# Mutating a minibinder against a Phascolarctobacterium nitroreductase domain protein

The surface covered by this binder is a stretch of β-strands and flanking loops, where aromatic and aliphatic side chains lie among charged groups and exposed backbone. It belongs to a nitroreductase domain-containing protein from Phascolarctobacterium.

Target sequence: MNGQEYLQQLEQRLAHYYDKKPLPKAPAFVLAAELNAADEGYFIVPSLKTYSVQHNEYLYAAHFDKKLTADMASPYLQFTKDAMAALKTTTEHMSSVYALVLICEQGVEEKAIADLQKLRQHKDYCFTLKGWSDLALYLVDIPAQKLYCNKAGVKEKAIFEFAKA

Starting minibinder, 87 residues: GEEAYLELLALAARYVKYIARSEKEAKEAFTKFFKAYAKANGLEFTPEEIDYLVKEGLQFLEDNFPGFLDNPGRYGDEFFRRRRRRR

Here is the predicted structure of the unmutated complex.
Amino acid sequence: MNGQEYLQQLEQRLAHYYDKKPLPKAPAFVLAAELNAADEGYFIVPSLKTYSVQHNEYLYAAHFDKKLTADMASPYLQFTKDAMAALKTTTEHMSSVYALVLICEQGVEEKAIADLQKLRQHKDYCFTLKGWSDLALYLVDIPAQKLYCNKAGVKEKAIFEFAKA
Amino acid sequence: GEEAYLELLALAARYVKYIARSEKEAKEAFTKFFKAYAKANGLEFTPEEIDYLVKEGLQFLEDNFPGFLDNPGRYGDEFFRRRRRRR
């Protein structure tokens, strides 16, 4: 499976739940998508009290023709950090995940794998009262046909796994 | 007063309901929330006050969602399940 085939598979998997979005101007991305999920309920206090919680997922995919290094990933990591800092939250916001998918046609440098798997990028909003966000980083190594992720990426790793033959 | 107290419990419980996967995780999540609430409002809770609030928060969740403490992860699992996030 080459990088274009991987991207097409990813787009098909996302079509059920995500809305495609316009690509950011920079850095260079090949896919942007967004999921907005909410739940509502109530608590029985002196009177009935309704509540709403929101969870958002912001997905950005990029493709690299050269072997990925940490320096090449850096502008993309900075983009997600800036996006997390700029996120406007309400009292209903519980959590957001920024999924950064780096499709690496020539693989990933070993040092970069080690460094990026340990990466944590987390933001609390209003001392956690307006929730938080985390970076889920996915390194798609095309030559190896392997997926690497950081800790935050583990929960949704199945979306980004290579297709079974 | 009493209404404000119950509103604080409800505010914390709405998050904990979806993120905790065990009673231990629920206690940790309530602790984090009440400390954050205190900081945001210029307050300080003693460890004893935190313990009391956490116990009250757990009871509040169990009262409103019977069986929560037996399977805390079910609400989060259902909400975050990919095929059903947008029900």
């Amino acid at each position: 499976m080459n990088g274009q085939e991987y991207l097409q598979q990813l787009e098909q998997r996302l079509a059920h739940y995500y809305d495609k979005k316009p690509l950011p101007k920079a850095p260079a991305f090949v896919l942007a998508a967004e999921l907005n999920a909410a739940d509502e309920g109530y608590f029985i206090v002196p009177s009935l009290k309704t509540y709403s919680v929101q969870h958002n997922e912001y997905l950005y995919a990029a493709h690299f023709d050269k072997k990925l290094t940490a320096d090449m990933a850096s502008p993309y990591l900075q983009f997600t950090k800036d996006a997390m800092a700029a996120l406007k939250t309400t009292t209903e916001h519980m959590s957001s995940v920024y999924a950064l998918v780096l499709i690496c046609e020539q693989g990933v440098e070993e040092k970069a794998i080690a460094d990026l798997q340990k990466l944590r990028q987390h933001k609390d909003y209003c001392f956690t009262l307006k929730g938080w966000s985390d970076l889920a980083l996915y390194l798609v190594d095309i030559p190896a046909q392997k997926l690497y992720c950081n800790k935050a990426g583990v929960k949704e790793k199945a979306i980004f796994e290579f297709a079974k033959a | 007063g009493e209404e404000a107290y119950l509103e604080l419990l409800a505010l914390a419980a709405r998050y904990v309901k979806y993120i905790a996967r065990s009673e231990k995780e629920a206690k940790e999540a309530f602790t984090k929330f009440f400390k954050a609430y205190a900081k945001a409002n210029g307050l300080e809770f003693t460890p004893e006050e935190i313990d009391y609030l956490v116990k009250e928060g757990l009871q509040f969740l169990e009262d409103n969602f019977p069986g929560f403490l037996d399977n805390p992860g079910r609400y989060g699992d259902e909400f975050f399940r990919r095929r059903r996030r947008r029900r």

Binder helices 1 and 3 meet a strand patch around target F43 and Y51, while helix 4 covers target A37, A38, D39, H55 and M94. Helix 2 rests against the target loop bearing F127 and L129.

All structures and binding effects described here are computed estimates that only experiments could confirm. Each trial mutates the best design so far, called the parent, and is compared with it.

## Trial 1: E7R, A10L, Y37M

Together, E7R, A10L and Y37M are predicted to diminish binding greatly. In the parent, A10 of helix 1 sits against target F43, while binder E7 and Y37 only graze target K49 and L129, respectively. Leucine may be too large for the alanine's space, but the variant cannot be placed reliably, so the cause is uncertain. The parent stays.

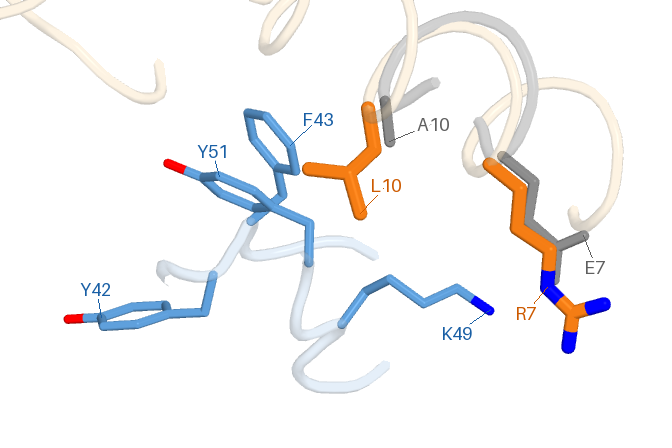
E7R and A10L laid onto the parent's pose, with old side chains gray, new ones orange, and target Y42, F43, K49 and Y51 blue. Throughout, dashed lines are the polar contacts of just the one model drawn; the text counts only contacts that most of the models share.

## Trial 2: F79Y, F80Y

With F79Y and F80Y in helix 4, predicted binding is much weaker. The parent's F79 lies across target A37, A38, D39, H55 and M94, and its F80 shares H55 and M94. Each mutation adds a hydroxyl that would need room and a hydrogen-bond partner if buried. That is a plausible cost, though no dependable model of the complex emerges to show it.

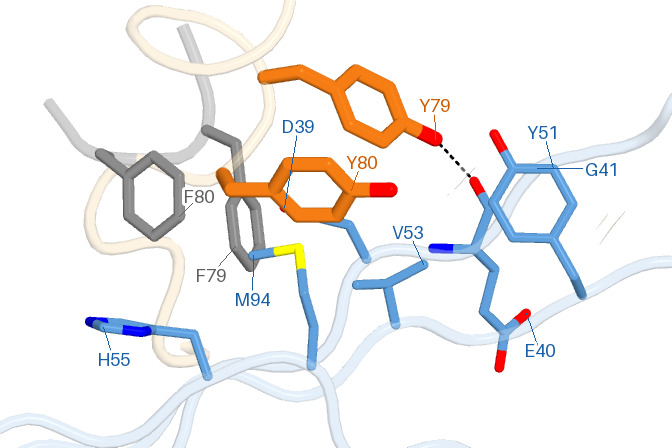
F79Y and F80Y near target D39, V53, H55 and M94.

## Trial 3: Y15K, F33L, N64Q

The combination of Y15K, F33L and N64Q is predicted to boost binding. On helix 1, K15 gives up the tyrosine's packing against target H93 and M94, but keeps hydrogen bonds to the backbone of target H93 and L129 and adds that of T91. A flexible side chain ending in an ammonium group suits clustered carbonyls, which may explain the gain. Binder L33 touches target L129 more lightly than phenylalanine does, and binder Q64 preserves the contacts with target F43 and the I44 backbone. All three mutations are carried forward.

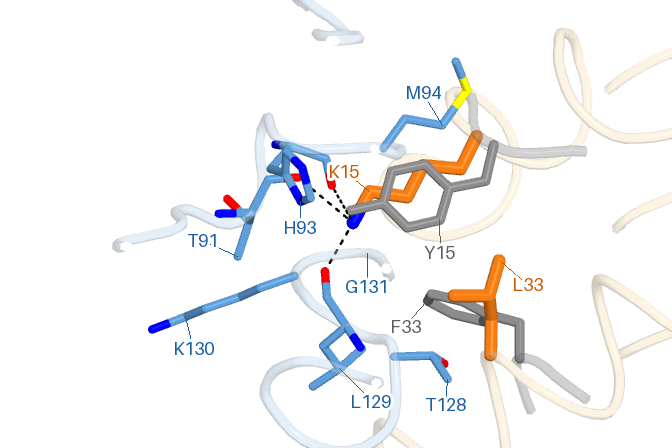
Y15K and F33L beside target T91, H93, M94, T128 and L129.

## Trial 4: Y5K, R85K

Predicted affinity is higher with Y5K and R85K. Position 5 in helix 1 has no lasting target contact before or after, and position 85 in the binder's tail merely brushes target Y17. Binder R21 is no longer close to target K155, which could ease repulsion, but the mutated residues' own contacts do not explain the result. Both mutations join the parent.

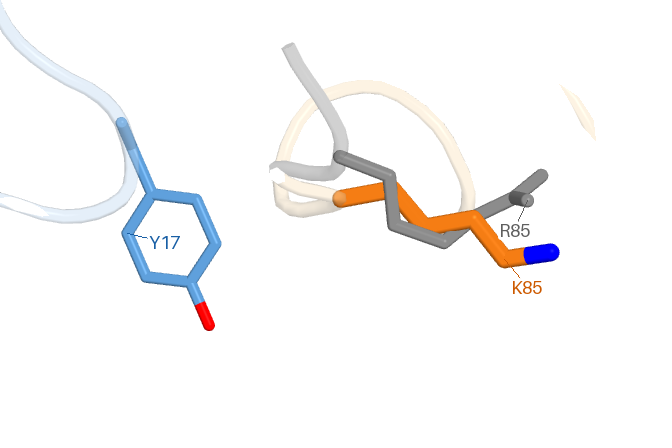
R85K beside target Y17.

## Trial 5: F79I, R82K, R84Q

Introducing F79I, R82K and R84Q is computed to be strongly unfavorable. All three replaced residues engage the target: F79 packs broadly on the strands, R82 forms a salt bridge with target D39, and R84 contacts target Y17 and pairs with target E156. Isoleucine lacks the flat ring and glutamine the charge, so several interactions may fail together. The variant has no trustworthy bound arrangement and is dropped.

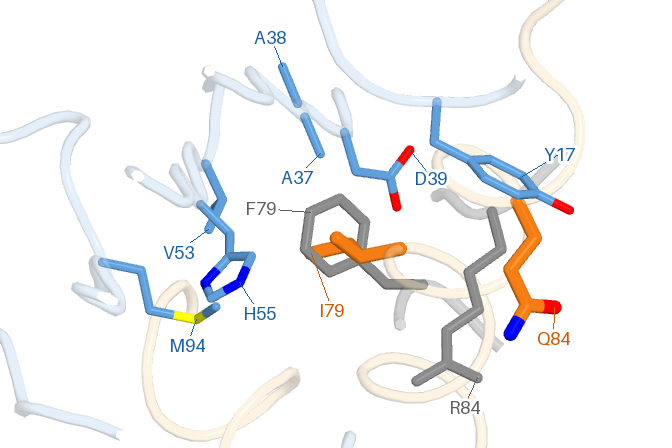
F79I and R84Q with target Y17, A37, D39, H55 and M94.

## Trial 6: R14K, A40V

R14K and A40V make predicted binding stronger. On helix 1, K14 loses the arginine's hydrogen bond to target T91 but lies against target V53 as well as F43 and Y51. On helix 2, V40 packs against target C126, F127 and L129, which alanine hardly reaches. Better nonpolar packing at either site could account for the gain, and both mutations are kept.

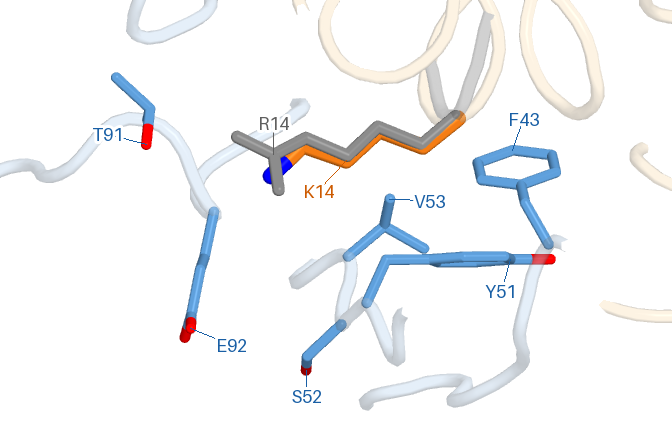
R14K among target F43, Y51, V53 and T91.

## Trial 7: L6F, L33Y

For L6F with L33Y, predicted affinity is lower. Both rings turn glancing contacts into fuller ones, binder F6 with target V45 and binder Y33 with target L129. The contacts therefore do not explain the loss, and they show that more contact need not mean a better design. Both leucines remain.

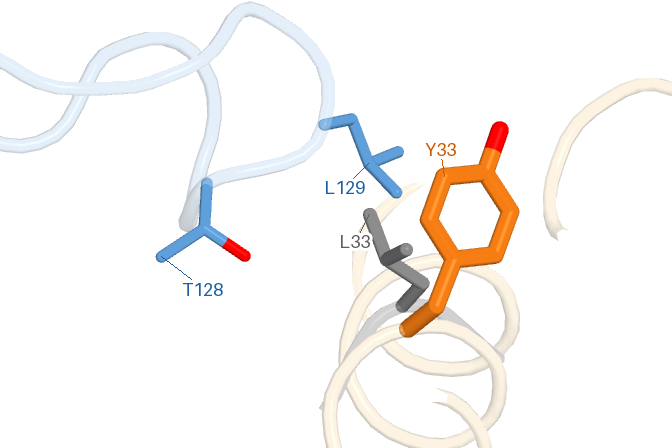
L33Y next to target T128 and L129.

## Trial 8: A10Y, K85F

The pair A10Y and K85F is predicted to diminish binding. Binder Y10 still meets target F43 and extends to K49, while F85, like the lysine before it, only skims target Y17. No lost contact accounts for the outcome. As in trial 1, a larger residue at position 10 may disturb the close approach of helix 1, and the parent is retained.

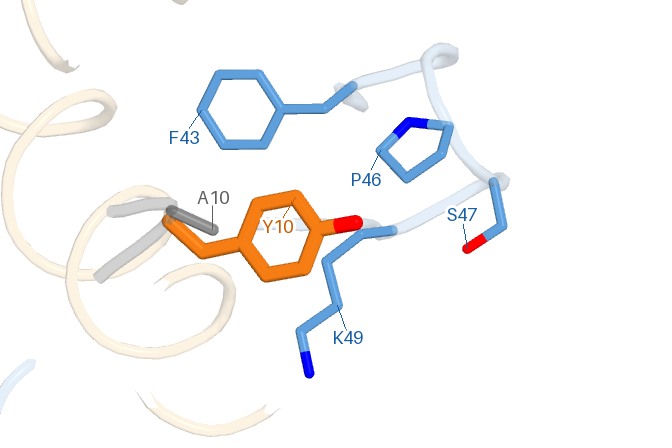
A10Y with target F43, P46, S47 and K49.

## Trial 9: E7Q, D70K, R86P

Predicted binding is weaker after E7Q, D70K and R86P. In this parent, E7 of helix 1 forms a salt bridge with target K49, whereas neutral glutamine only grazes target S47 and L48. Binder loop position 70 stays off the interface, and tail position 86 remains at its fringe. The lost charge pair is a possible cause, though it is not isolated. The set is discarded.

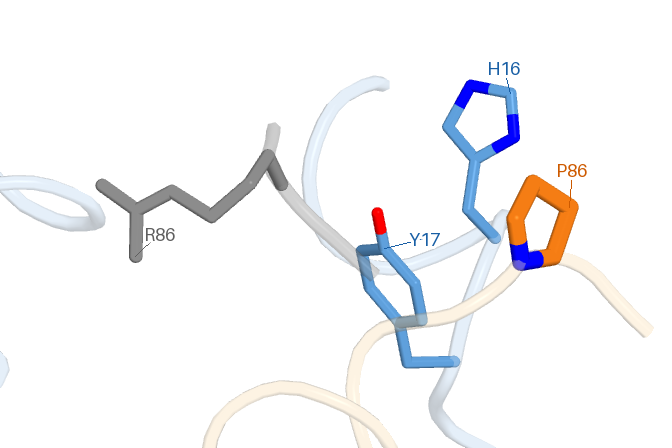
R86P near target H16 and Y17, with the parent laid onto the variant's pose.

## Trial 10: G1N, F80E, R86P

Combining G1N, F80E and R86P is computed to be favorable. Position 80 of helix 4 trades packing on target H55 and M94 for a salt bridge with target K155. Nearby, binder R83 shifts from target L35 and E57 to A37 and H55, perhaps making up for the missing ring. Neither N1 nor P86 of the binder holds a steady target contact, so F80E is the likeliest contributor. The bridge from binder E7 to target K49 disappears here too, suggesting that it is dispensable. This variant becomes the parent.

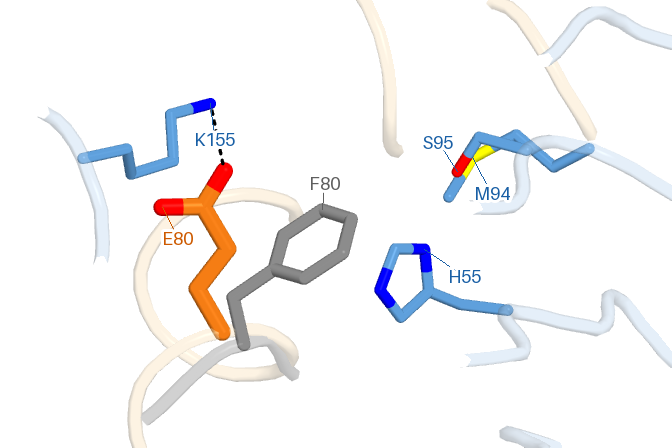
F80E with target H55, M94, S95 and K155.

## Trial 11: F60W, R87E

F60W and R87E lower the predicted affinity. Tryptophan on helix 3 covers target F43 and V45 just as phenylalanine does, and the binder's last residue makes no consistent contact in either form. The larger ring or the reversed charge could be responsible, but the contacts offer no clear reason. Neither mutation is kept.

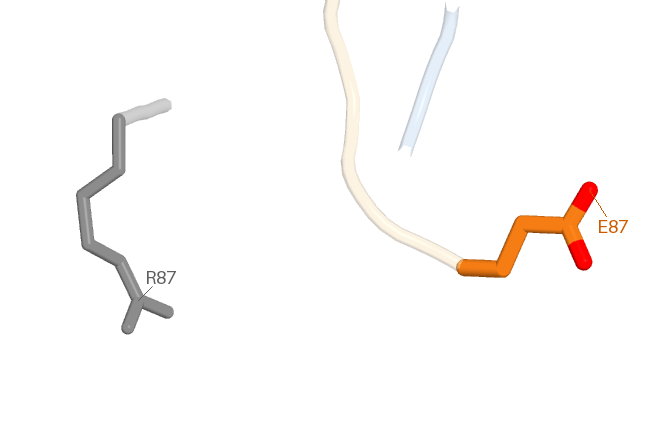
R87E, with the parent laid onto the variant's pose and no target residue near enough to draw.

## Trial 12: L33H, F65Y

The variant carrying L33H and F65Y has weaker predicted binding. Binder H33 gains packing against target L129. In the loop after helix 3, Y65 keeps target F43 and forms a hydrogen bond to the backbone of target Y42, but loses contact with Y51. The new bond may not repay the lost packing and the cost of removing water from polar groups, and the parent stands.

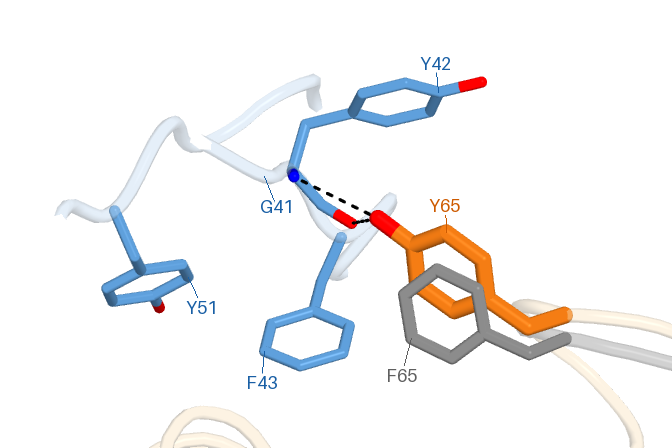
F65Y beside target G41, Y42, F43 and Y51.

## Trial 13: Y18V, F79Y

Y18V together with F79Y is predicted to diminish binding sharply. The parent's Y18, on helix 1, hydrogen-bonds to target D39 and packs against D39, V53 and M94; the shorter valine retains only M94. Binder Y79 keeps target D39 but loses A37, A38, H55 and M94. Both mutations thus strip contacts from the same region, and new salt bridges elsewhere apparently cannot compensate.

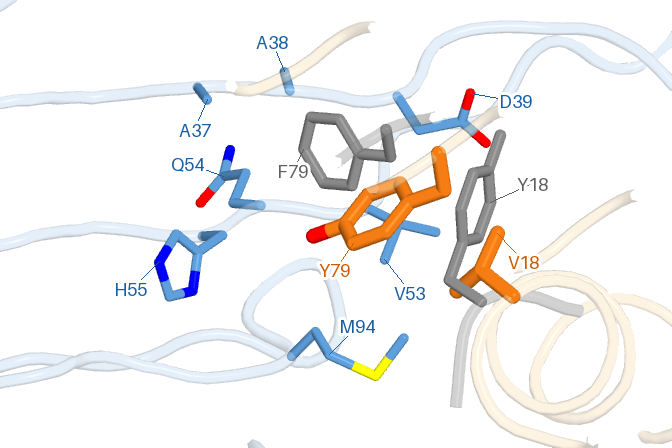
F79Y and Y18V around target A37, D39, V53, H55 and M94.

## Trial 14: A10D, K85R

Predicted affinity is far lower with A10D and K85R. Binder D10 gains a hydrogen bond to the backbone of target I44, yet binder F60 and Q64 come away from target F43, and binder K17 loses its hydrogen bond to target Y51. Position 85 stays peripheral. A carboxylate beside the aromatic patch probably unsettles the surrounding packing, so the parent keeps its alanine.

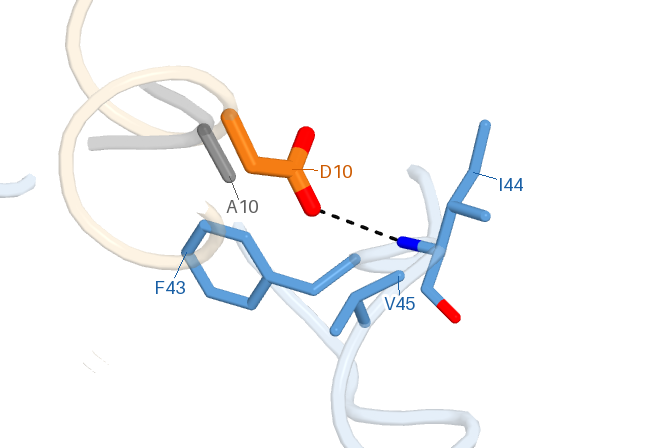
A10D next to target F43, I44 and V45.

## Trial 15: A10W, K14W

Placing A10W and K14W on helix 1 is computed to be highly unfavorable. Both tryptophans keep the earlier contacts, with W10 also reaching target K49 and Y51, and W14 target E40 and S52. These additions do not themselves explain the loss. Two bulky rings a helical turn apart may crowd a surface that accommodates alanine and a slender lysine.

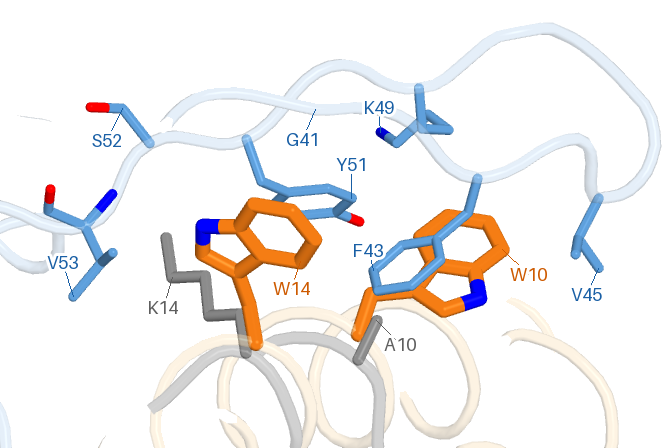
K14W and A10W over target F43, K49, Y51, S52 and V53.

## Trial 16: A36Y, F79W, K85M

With A36Y, F79W and K85M, predicted binding is far weaker. In the parent, A36 of helix 2 fits against target F127 and L129, F79 spans the patch around target H55, and K85 is marginal. Enlarging either packed residue could prevent a close fit, although the variant's placement is too uncertain to tell. The parent is unchanged.

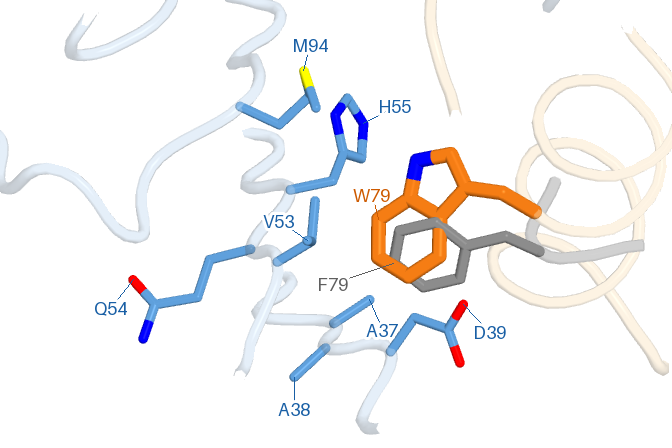
F79W with target A37, A38, D39, H55 and M94.

## Trial 17: K14P, A36K, P72F

K14P, A36K and P72F bring a large fall in predicted affinity. Binder P14 loses target V53, and neighboring K15 loses its hydrogen bond to the target H93 backbone. Proline lacks the amide hydrogen that a helix relies on, so it may distort helix 1. Binder K36 keeps target F127 but loses L129, while loop position 72 has no stable target contact either way.

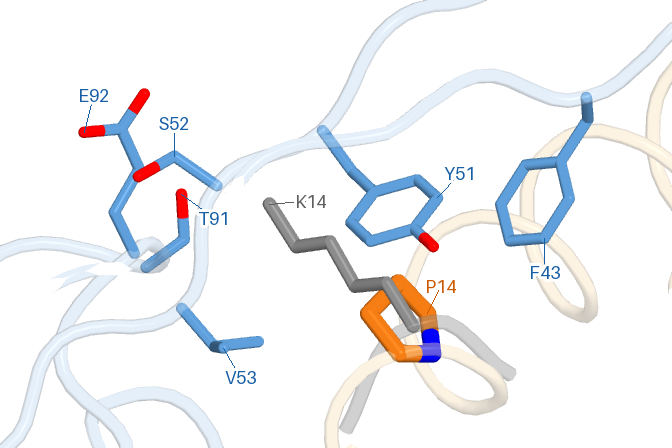
K14P near target F43, Y51, V53 and T91.

## Trial 18: K14Y, F60D

The mutations K14Y and F60D are predicted to diminish binding severely. Both replaced residues rest on target F43, with K14 also covering Y51 and V53, and F60 covering V45. Aspartate brings charge to a nonpolar contact, and tyrosine is less adaptable than lysine. Either could be costly, but no reliable complex is available to separate them, and neither is adopted.

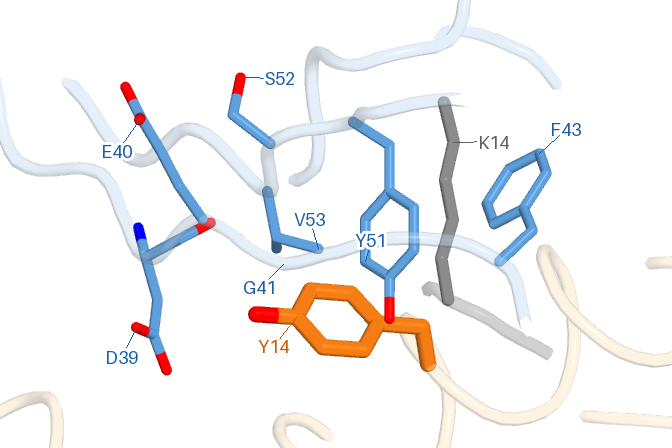
K14Y among target D39, F43, Y51 and V53.

## The resulting design

The best design overall comes from trial 10 and carries G1N, Y5K, R14K, Y15K, F33L, A40V, N64Q, F80E, R85K and R86P. Its interface is modelled with confidence, and its predicted binding is much stronger than that of the starting design.

Final sequence: NEEAKLELLALAAKKVKYIARSEKEAKEAFTKLFKAYAKVNGLEFTPEEIDYLVKEGLQFLEDQFPGFLDNPGRYGDEFERRRRKPR

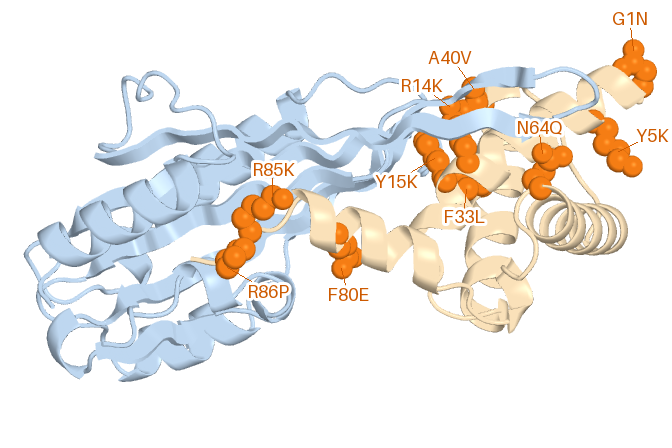
The whole final complex, with the target pale blue, the binder pale orange and side chains that differ from the start as orange spheres.

## What the target asks of a binder

Because the mutations come in groups, preferences at single positions are inferences. Around target F43, the predictions favor a small alanine at binder position 10, lysine at 14, phenylalanines at 60 and 65, and an amide at 64 to bond with the target I44 backbone. Around target D39, H55 and M94, they favor binder Y18 and F79, bordered by salt bridges from binder R82 to target D39 and from binder E80 to target K155. At the target's loops, they favor binder K15 for backbone hydrogen bonds, with compact, nonpolar A36 and V40 against target F127 and L129.

The predictions argue against replacing F79, even with another aromatic residue. They also disfavor variants with bulk or charge at positions 10 and 36, rings or proline at 14, polar rings at 33, or an acid at 60. Overall, they favor side chains sized to each nonpolar patch, with charged groups placed where a polar partner is within reach.